The target is autolysin from Clostridium.

Target sequence: MIKKFLASVLTLGALINFVPSTSVYAYTYHTVSNYSQYLGQSVNSNGNREGWYKFDDGTWGYYIEYGKLIKDSQLNFSDGMYIIDEDGKMGTGWYSDYDASYFFNSDGRAQKGWLQSDGHWYYFDNDYKMQTGWQYINQKWYYFNEDTGVMASNVKVGDYFVTADGSLQ

Starting minibinder sequence: MNLDNIKVKKIRLNISEDEHVYDVEAIYIEDGDVYIAKARIYKRKDGSIDVEVLSDYGSKEDYLEIFGF

Predicted complex (target, then binder):
């Protein structure tokens, strides 16, 4: 259970608002997991808001130095990544920039690994980036459409055939 | 770096115990070409700021000005 709102989303049939993530997700440059320290803080020693803040409409934002609401930014924790939109609110769903496409779950955390969305399969690497082309995953080859990231299944890709589960024989 | 023709700004904040590290990127146009300028801005709890320029473009001061530090 890493964050109060993540715990409530991740436990099927469970009642949790917080999920701790492991620090073994060492994707971060010079970062350390400090999620529990930021979560629930509303003011620092100078009286300024700092960290995650839940607005009256139920959406979340993140306050940085001097009580500034961060906007239009990615937030990287040692155990996860979030996006903040131009209005300073935590984003969910599909997001693309000039570098890659990402998917943010309903708790705001960026997807790693396999995702099924709208009847299609996608794969995200450990940097949360949607993968395209041929990918070697769990000792099997899969092909993801170069434009959409959708896994090819039961179809020919060039000279190769991927089965119904998307894997190359 | 062409400060007058910046089209996109992107901020990735890395959160740690002792500092905030901002990976910043700006897309600008110069002579019809598109450039991606990159830097890392370190902001410590004691108020100190340092800039590590990661691309061939822009001075440390340019990044501080563009991103409001």
């Amino acid at each position: 259970m890493i964050k109060k709102f993540l715990a409530s989303v991740l436990t099927l049939g469970a009642l949790i608002n917080f999920v701790p993530s492991t620090s073994v997700y060492a994707y971060t440059y010079h970062t350390v997991s400090n999620y529990s320290q930021y979560l629930g803080q509303s003011v620092n020693s100078n009286g300024n808001r700092e960290g995650w803040y839940k607005f009256d409409d139920g959406t979340w934002g993140y306050y940085i130095e001097y009580g500034k609401l961060i906007k239009d930014s990615q937030l990287n924790f040692s155990d996860g990544m979030y996006i903040i939109d131009e209005d300073g609110k935590m984003g969910t769903g599909w997001y693309s920039d000039y570098d890659a496409s990402y998917f943010f779950n309903s708790d705001g955390r960026a997807q790693k690994g396999w995702l099924q969305s709208d009847g299609h399969w996608y794969y995200f690497d450990n940097d949360y980036k949607m993968q395209t082309g041929w990918q070697y995953i769990n000792q099997k080859w899969y092909y993801f459409n170069e434009d959409t990231g959708v896994m090819a299944s039961n179809v020919k890709v060039g000279d190769y055939f991927v089965t119904a589960d998307g894997s190359l024989q | 770096m062409n400060l007058d023709n910046i089209k996109v700004k992107k901020i990735r904040l890395n959160i740690s115990e002792d500092e905030h590290v901002y990976d910043v990127e700006a897309i600008y146009i110069e002579d019809g070409d598109v450039y991606i300028a990159k830097a890392r801005i370190y902001k410590r709890k004691d108020g100190s700021i340092d800039v590590e320029v990661l691309s061939d473009y822009g001075s440390k001061e340019d990044y501080l000005e563009i991103f409001g530090f």

All structures and binding effects described here are computed predictions, and none has been measured.

## Design 1: Asp23

What does p.Asp23Pro do in the binder's second strand? The predicted effect is negative, so the starting sequence remains the baseline, the design to beat. Asp23 has no stable contact with the target, yet the proline variant cannot be placed reliably. Proline lacks a backbone amide hydrogen and probably disturbs the binder's own sheet.

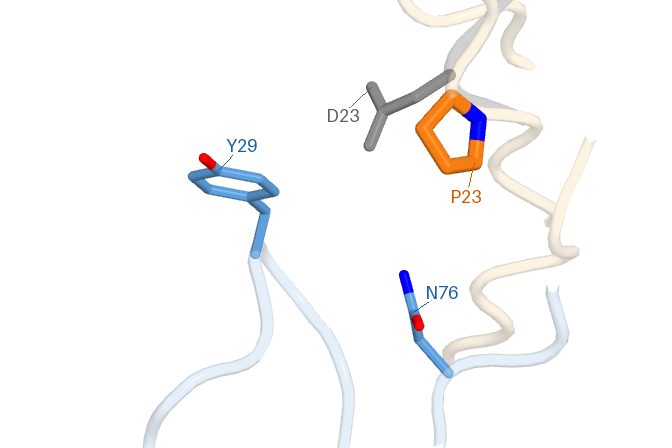
The p.Asp23Pro edit overlaid on the earlier pose, with the old side chain gray, the new one orange, and target Tyr29 and Asn76 blue. In every panel, a dashed line is a polar contact in that particular model; the discussion ignores those that don't recur across predictions.

## Design 2: Arg12

How does p.Arg12Val fare in the first strand? Predicted affinity rises, and this design becomes the baseline. Valine rests against target Gln74 just as arginine does, while the binder shifts position. Its branched side chain suits a strand and may steady this one, which pairs with the target's backbone.

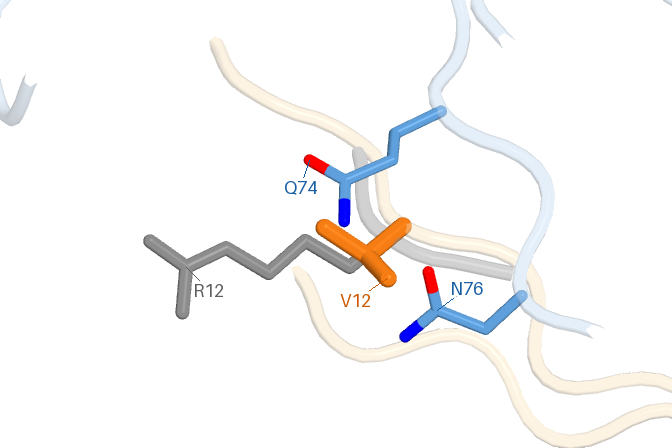
The p.Arg12Val edit in the new pose, beside target Gln74 and Asn76.

## Design 3: Glu25

What follows when p.Glu25Asp shortens an acidic side chain in the second strand? Predicted affinity is essentially unchanged, and the baseline stays. Either acid hydrogen-bonds to target Tyr98, which may explain the tie. The pose adjusts, bringing binder Tyr22 against target Ile64 without a clear benefit.

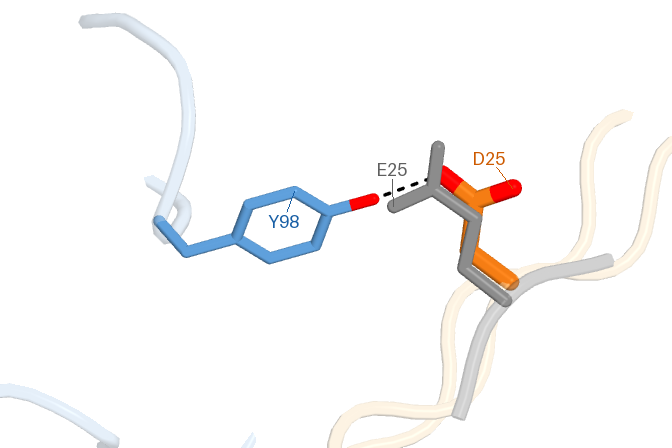
The p.Glu25Asp edit beside target Tyr98.

## Design 4: Lys10

What happens when p.Lys10Met removes a charge from the first strand? The design is expected to be a much weaker binder. Lys10 forms a salt bridge with target Asp97 and leans on target Tyr98; with methionine, no dependable binding arrangement emerges. Methionine is also long and flexible, so the missing charge is a likely cause.

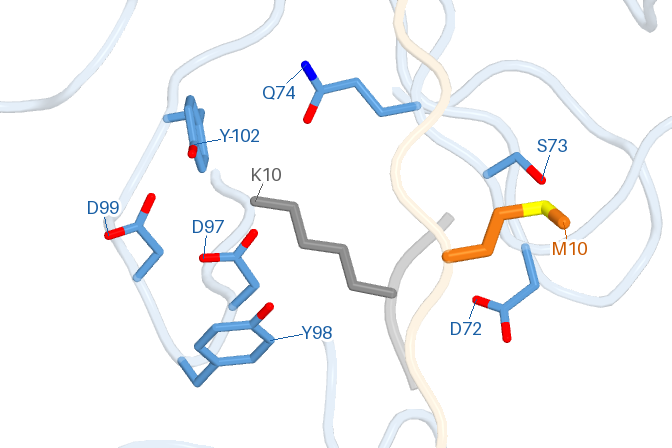
The p.Lys10Met edit overlaid on the earlier pose, near target Asp97, Tyr98 and Asp99.

## Design 5: A ring at position 10

And what of p.Lys10Phe at the same site? It is computed to be unfavorable, though less severely than methionine, and its placement is uncertain. A ring could in principle pack against target Tyr98, but it cannot replace lysine's salt bridge to target Asp97.

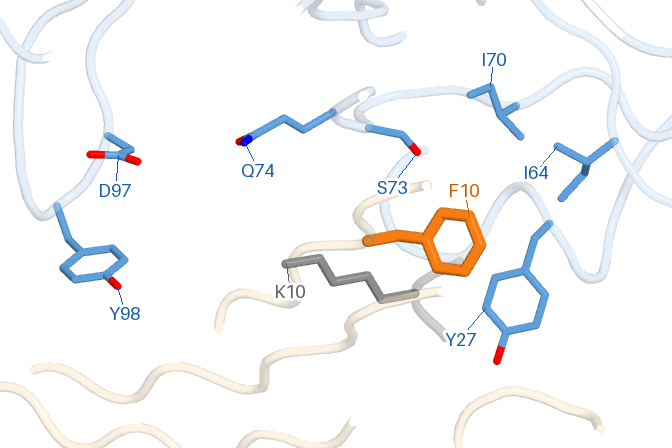
The p.Lys10Phe edit with target residues including Gln74, Asp97 and Tyr98.

## Design 6: Tyr22

How does the second strand respond to p.Tyr22Lys? Predicted affinity falls sharply. In the baseline, Tyr22 only grazes target Ile64 and Glu65, and the lysine variant finds no convincing pose. Such light contacts do not explain so large a loss; the ring may also support the binder's fold.

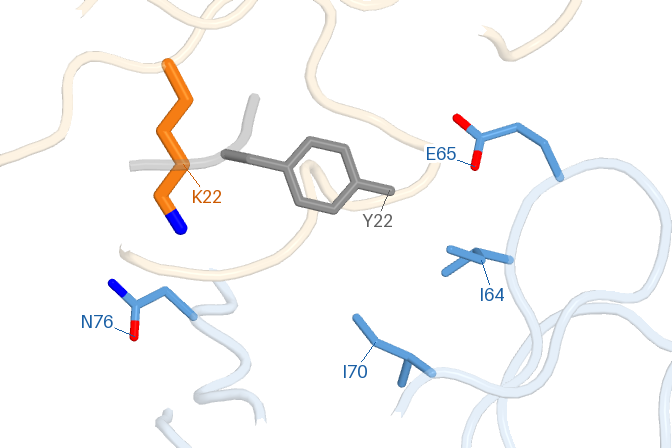
The p.Tyr22Lys edit overlaid on the earlier pose, near target Ile64 and Glu65.

## Design 7: Ile11 and Val12

What comes of enlarging two first-strand neighbors with p.Ile11Phe and p.Val12Leu? The pair is strongly disfavored by the calculation. Binder Ile11 sits against target Ser73 and pairs its backbone with target Gln74, which binder Val12 also touches. The variant has no trustworthy placement. Added bulk or lost beta-branching may upset the pairing, but neither edit can be singled out.

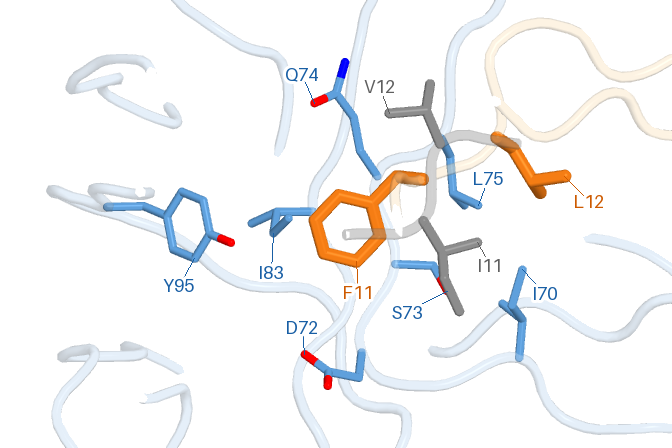
The p.Ile11Phe and p.Val12Leu edits overlaid on the earlier pose, near target Ser73 and Gln74.

## Design 8: Leu13 and Asn14

Further along that strand, what do p.Leu13Ser and p.Asn14Ser do together? Their predicted effect is strongly negative. Leu13 nestles against target Ile70 and Leu75 and makes backbone hydrogen bonds with target Gln74 and Asn76, while binder Asn14 hydrogen-bonds to that same Asn76. With serines, the pose is unresolved. They plausibly offer too little hydrophobic surface and too little reach.

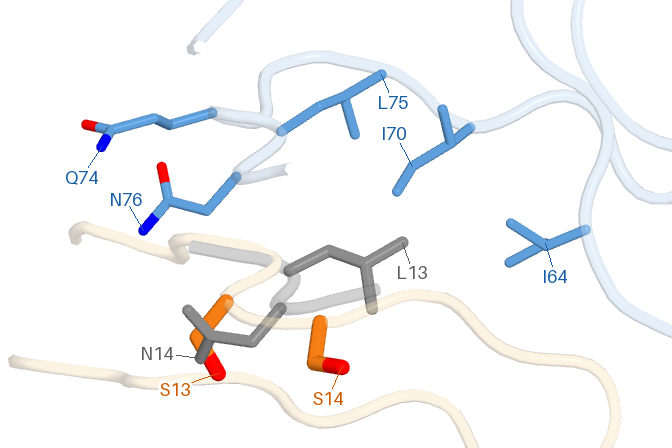
The p.Leu13Ser and p.Asn14Ser edits overlaid on the earlier pose, near target Ile70, Leu75 and Asn76.

## Design 9: Gly32 and Tyr35

What about p.Gly32Tyr in a loop, combined with p.Tyr35Trp in the third strand? This design is expected to be a weaker binder. Neither original residue holds a lasting contact with the target, and the variant cannot be positioned with confidence. The contacts offer no explanation, though larger side chains might strain the fold.

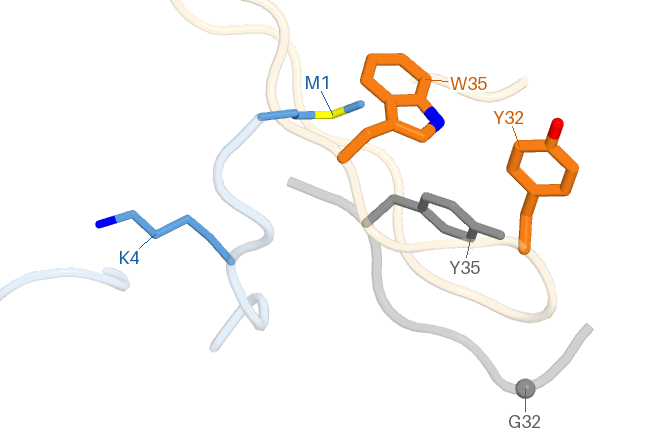
The p.Gly32Tyr and p.Tyr35Trp edits with target Met1 and Lys4.

## Design 10: Asn14

What does trimming one first-strand side chain with p.Asn14Ala do? Predicted affinity falls steeply. Asn14 hydrogen-bonds to target Asn76, whereas alanine has no polar group on its side chain and yields no reliable pose. This lone edit suggests that the amide matters in its own right.

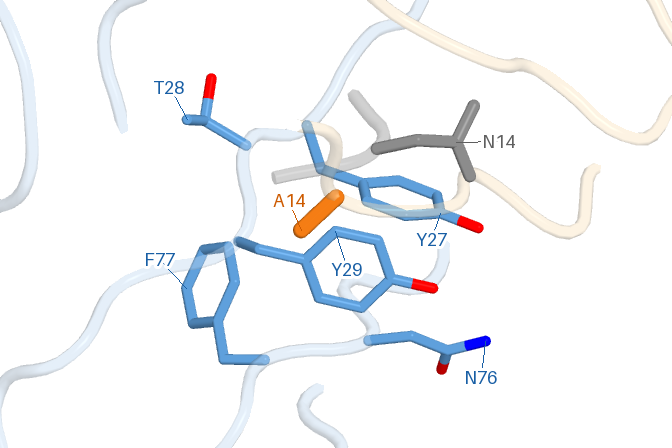
The p.Asn14Ala edit with target residues including Tyr29, Asn76 and Phe77.

## Design 11: Lys10 and Leu13

How does the first strand fare with p.Lys10Tyr and p.Leu13Tyr? The combination is computed to be highly unfavorable. It removes the lysine that pairs with target Asp97 and the leucine that fits against target Ile70 and Leu75, leaving the binding geometry in doubt. Lost charge, crowding or both could be responsible.

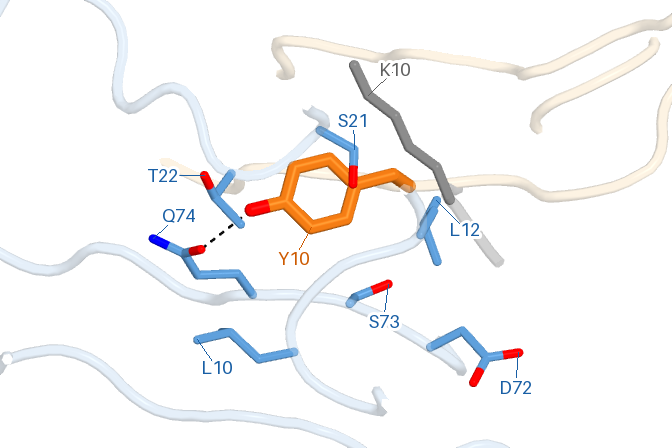
The p.Lys10Tyr edit with target residues including Asp72, Ser73 and Gln74.

## Design 12: Lys43

What happens when p.Lys43Phe puts a ring in the third strand? Predicted affinity rises greatly, making this the new baseline. Lysine lies against target Glu65; phenylalanine keeps that contact, adds target Tyr66 and makes a backbone hydrogen bond to target Tyr29.

As the binder moves, its His20 meets target Tyr27 and its Tyr22 settles against target Ile64 and Glu65. Binder Val8 and Lys10 leave target Tyr98, and the salt bridge to target Asp97 opens. The added aromatic packing appears to outweigh those losses.

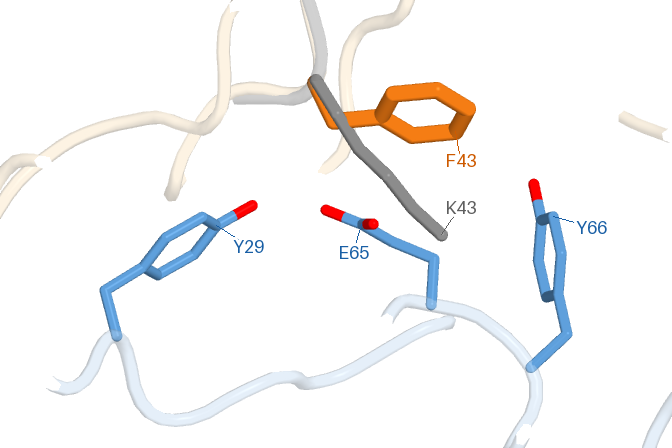
The p.Lys43Phe edit in the new pose, beside target Tyr29, Glu65 and Tyr66.

## Design 13: Glu25 and Phe67

What does p.Glu25Asp do when joined by p.Phe67Leu in the helix? The predicted effect is positive, and both edits enter the baseline. Glu25 has no persistent target contact at this stage, while Asp25 brushes target Tyr98. Phe67's backbone hydrogen bond to target Lys68 gives way to a glancing touch from leucine.

The shifted pose returns binder Val8 to target Tyr98 and restores binder Lys10's salt bridge with target Asp97. These indirect gains may explain the result, which cannot be assigned to either edit alone.

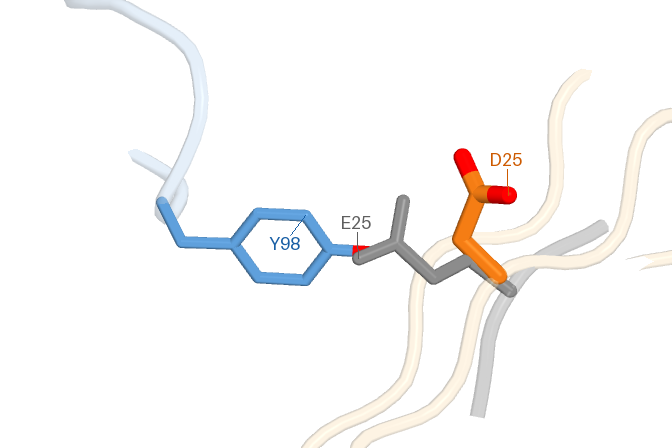
The p.Glu25Asp edit in the new pose, beside target Tyr98.

## Design 14: His20

How does p.His20Ile fare in the second strand? It is heavily disfavored by the calculation. His20 touches target Tyr27, Tyr29 and Glu65 and hydrogen-bonds to the last; isoleucine reaches only target Ile64. In the altered pose, binder Ile15 gains target Leu75, but binder Tyr22 and Phe43 lose interactions with target Glu65, and Tyr22 also leaves Ile64. A polar ring seems better suited to this aromatic, acidic patch.

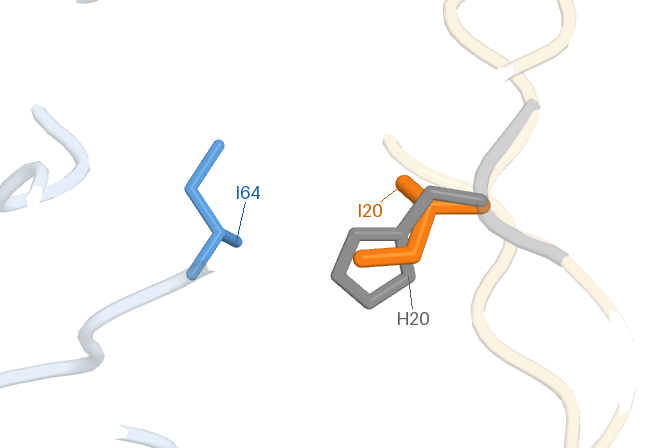
The p.His20Ile edit in the new pose, beside target Ile64.

## Design 15: Asp18 and Ala26

What results from p.Asp18Ala in a loop and p.Ala26Gly in the second strand? A far weaker binder is expected. Asp18 only skims target Tyr29, Ala26 has no consistent partner on the target, and the variant's placement is unclear. Direct contacts explain little here. Glycine may loosen the strand, or the loop may depend on its aspartate.

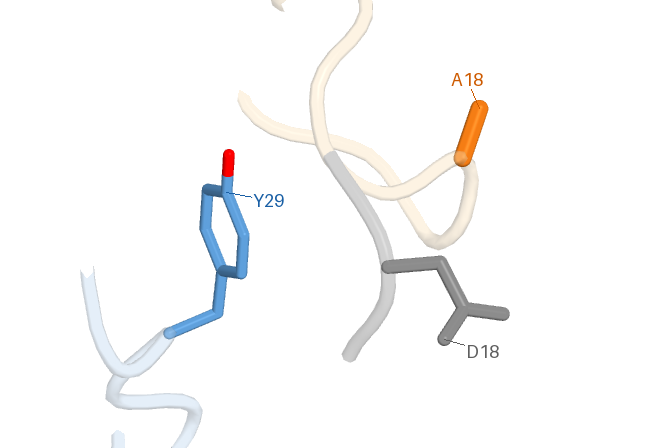
The p.Asp18Ala edit overlaid on the earlier pose, near target Tyr29.

## Design 16: An acid at position 20

What if p.His20Glu places an acid in the second strand? The predicted effect is strongly negative, and no credible pose emerges. Glutamate lacks the ring that lies against target Tyr27 and Tyr29, and it probably repels target Glu65, histidine's hydrogen-bond partner. Together with the isoleucine result, this suggests that neither polarity nor hydrophobicity alone is enough.

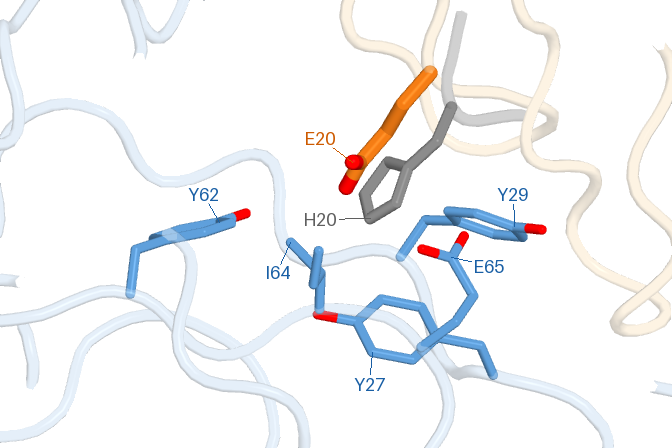
The p.His20Glu edit overlaid on the earlier pose, near target Tyr27, Tyr29 and Glu65.

## Design 17: Lys9 and Glu17

How do two charge reversals fare, p.Lys9Glu in the first strand and p.Glu17Arg in a loop? Predicted affinity falls. Lys9 lightly touches target Asp72 and Tyr98, and Glu9 packs against the latter. Arg17 gives up Glu17's faint contacts with target Tyr29 and Thr31.

The binder shifts, gaining hydrogen bonds from its Lys10 to target Gln74 and its Asp25 to target Tyr98. However, Lys10 loses its packing with target Asp97 and a salt bridge to target Asp99, and binder Val8 leaves Tyr98. Those losses may dominate.

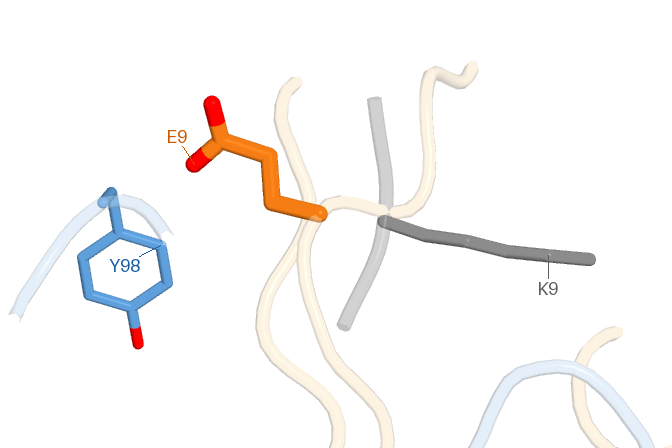
The p.Lys9Glu edit in the new pose, beside target Tyr98.

## Design 18: Phe69

What does p.Phe69Asp do at the binder's C-terminus? It is computed to be very unfavorable. Phe69 lies across target Ile64, Glu65, Tyr66 and Lys68, whereas aspartate keeps no steady contact, probably being too small and carrying the same charge as Glu65. The pose also moves, costing binder Val8 its contact with target Tyr98 and binder Lys10 its salt bridge to target Asp99.

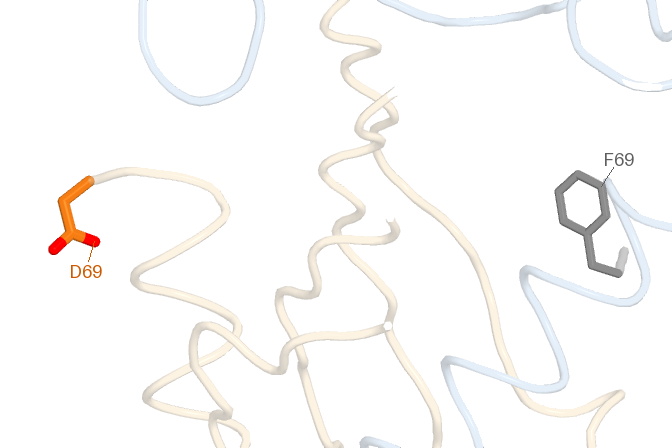
The p.Phe69Asp edit in the new pose, with no target residue close enough to be drawn.

## What this target wants

Which design ranks highest? Design 13 does, carrying p.Arg12Val, p.Glu25Asp, p.Lys43Phe and p.Phe67Leu. It is expected to be a much stronger binder than the start, and its interface is modelled with confidence.

Final sequence: MNLDNIKVKKIVLNISEDEHVYDVDAIYIEDGDVYIAKARIYFRKDGSIDVEVLSDYGSKEDYLEILGF

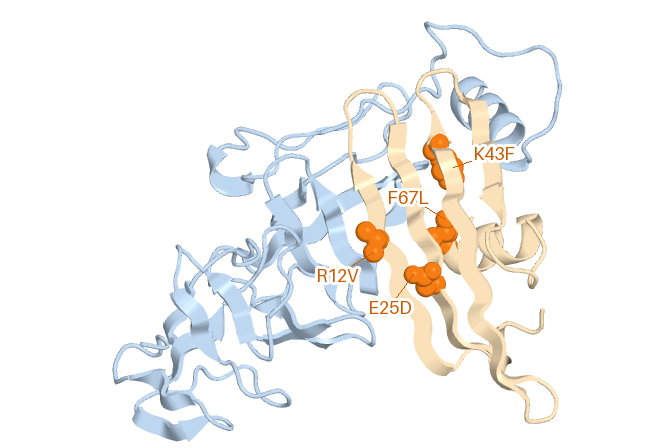
The whole final complex, with the target pale blue, the binder pale orange and side chains that differ from the start as orange spheres.

What do the predictions favor? They favor a binder strand that pairs with the backbone of target Gln74 and Asn76 through Ile11, Leu13 and Ile15. Hydrophobic side chains suit it: Leu13 covers target Ile70 and Leu75, and Ile15, never varied here, covers target Tyr62 and Phe77. Between them, Asn14 supplies a hydrogen bond, and valine is preferred to arginine at position 12. A positive charge at position 10 complements target Asp97 and Asp99.

They also favor rings facing target Tyr27, Tyr29, Ile64, Glu65 and Tyr66. Binder His20 and Tyr22 combine packing with hydrogen bonds to Glu65, while binder Phe43 and Phe69 add broad hydrophobic surfaces.

The predictions argue against replacing those rings with charged side chains, neutralizing Lys10, or shrinking or crowding the middle of the pairing strand. Proline or glycine in the second strand also looks risky, even where the original residue makes no steady contact with the target.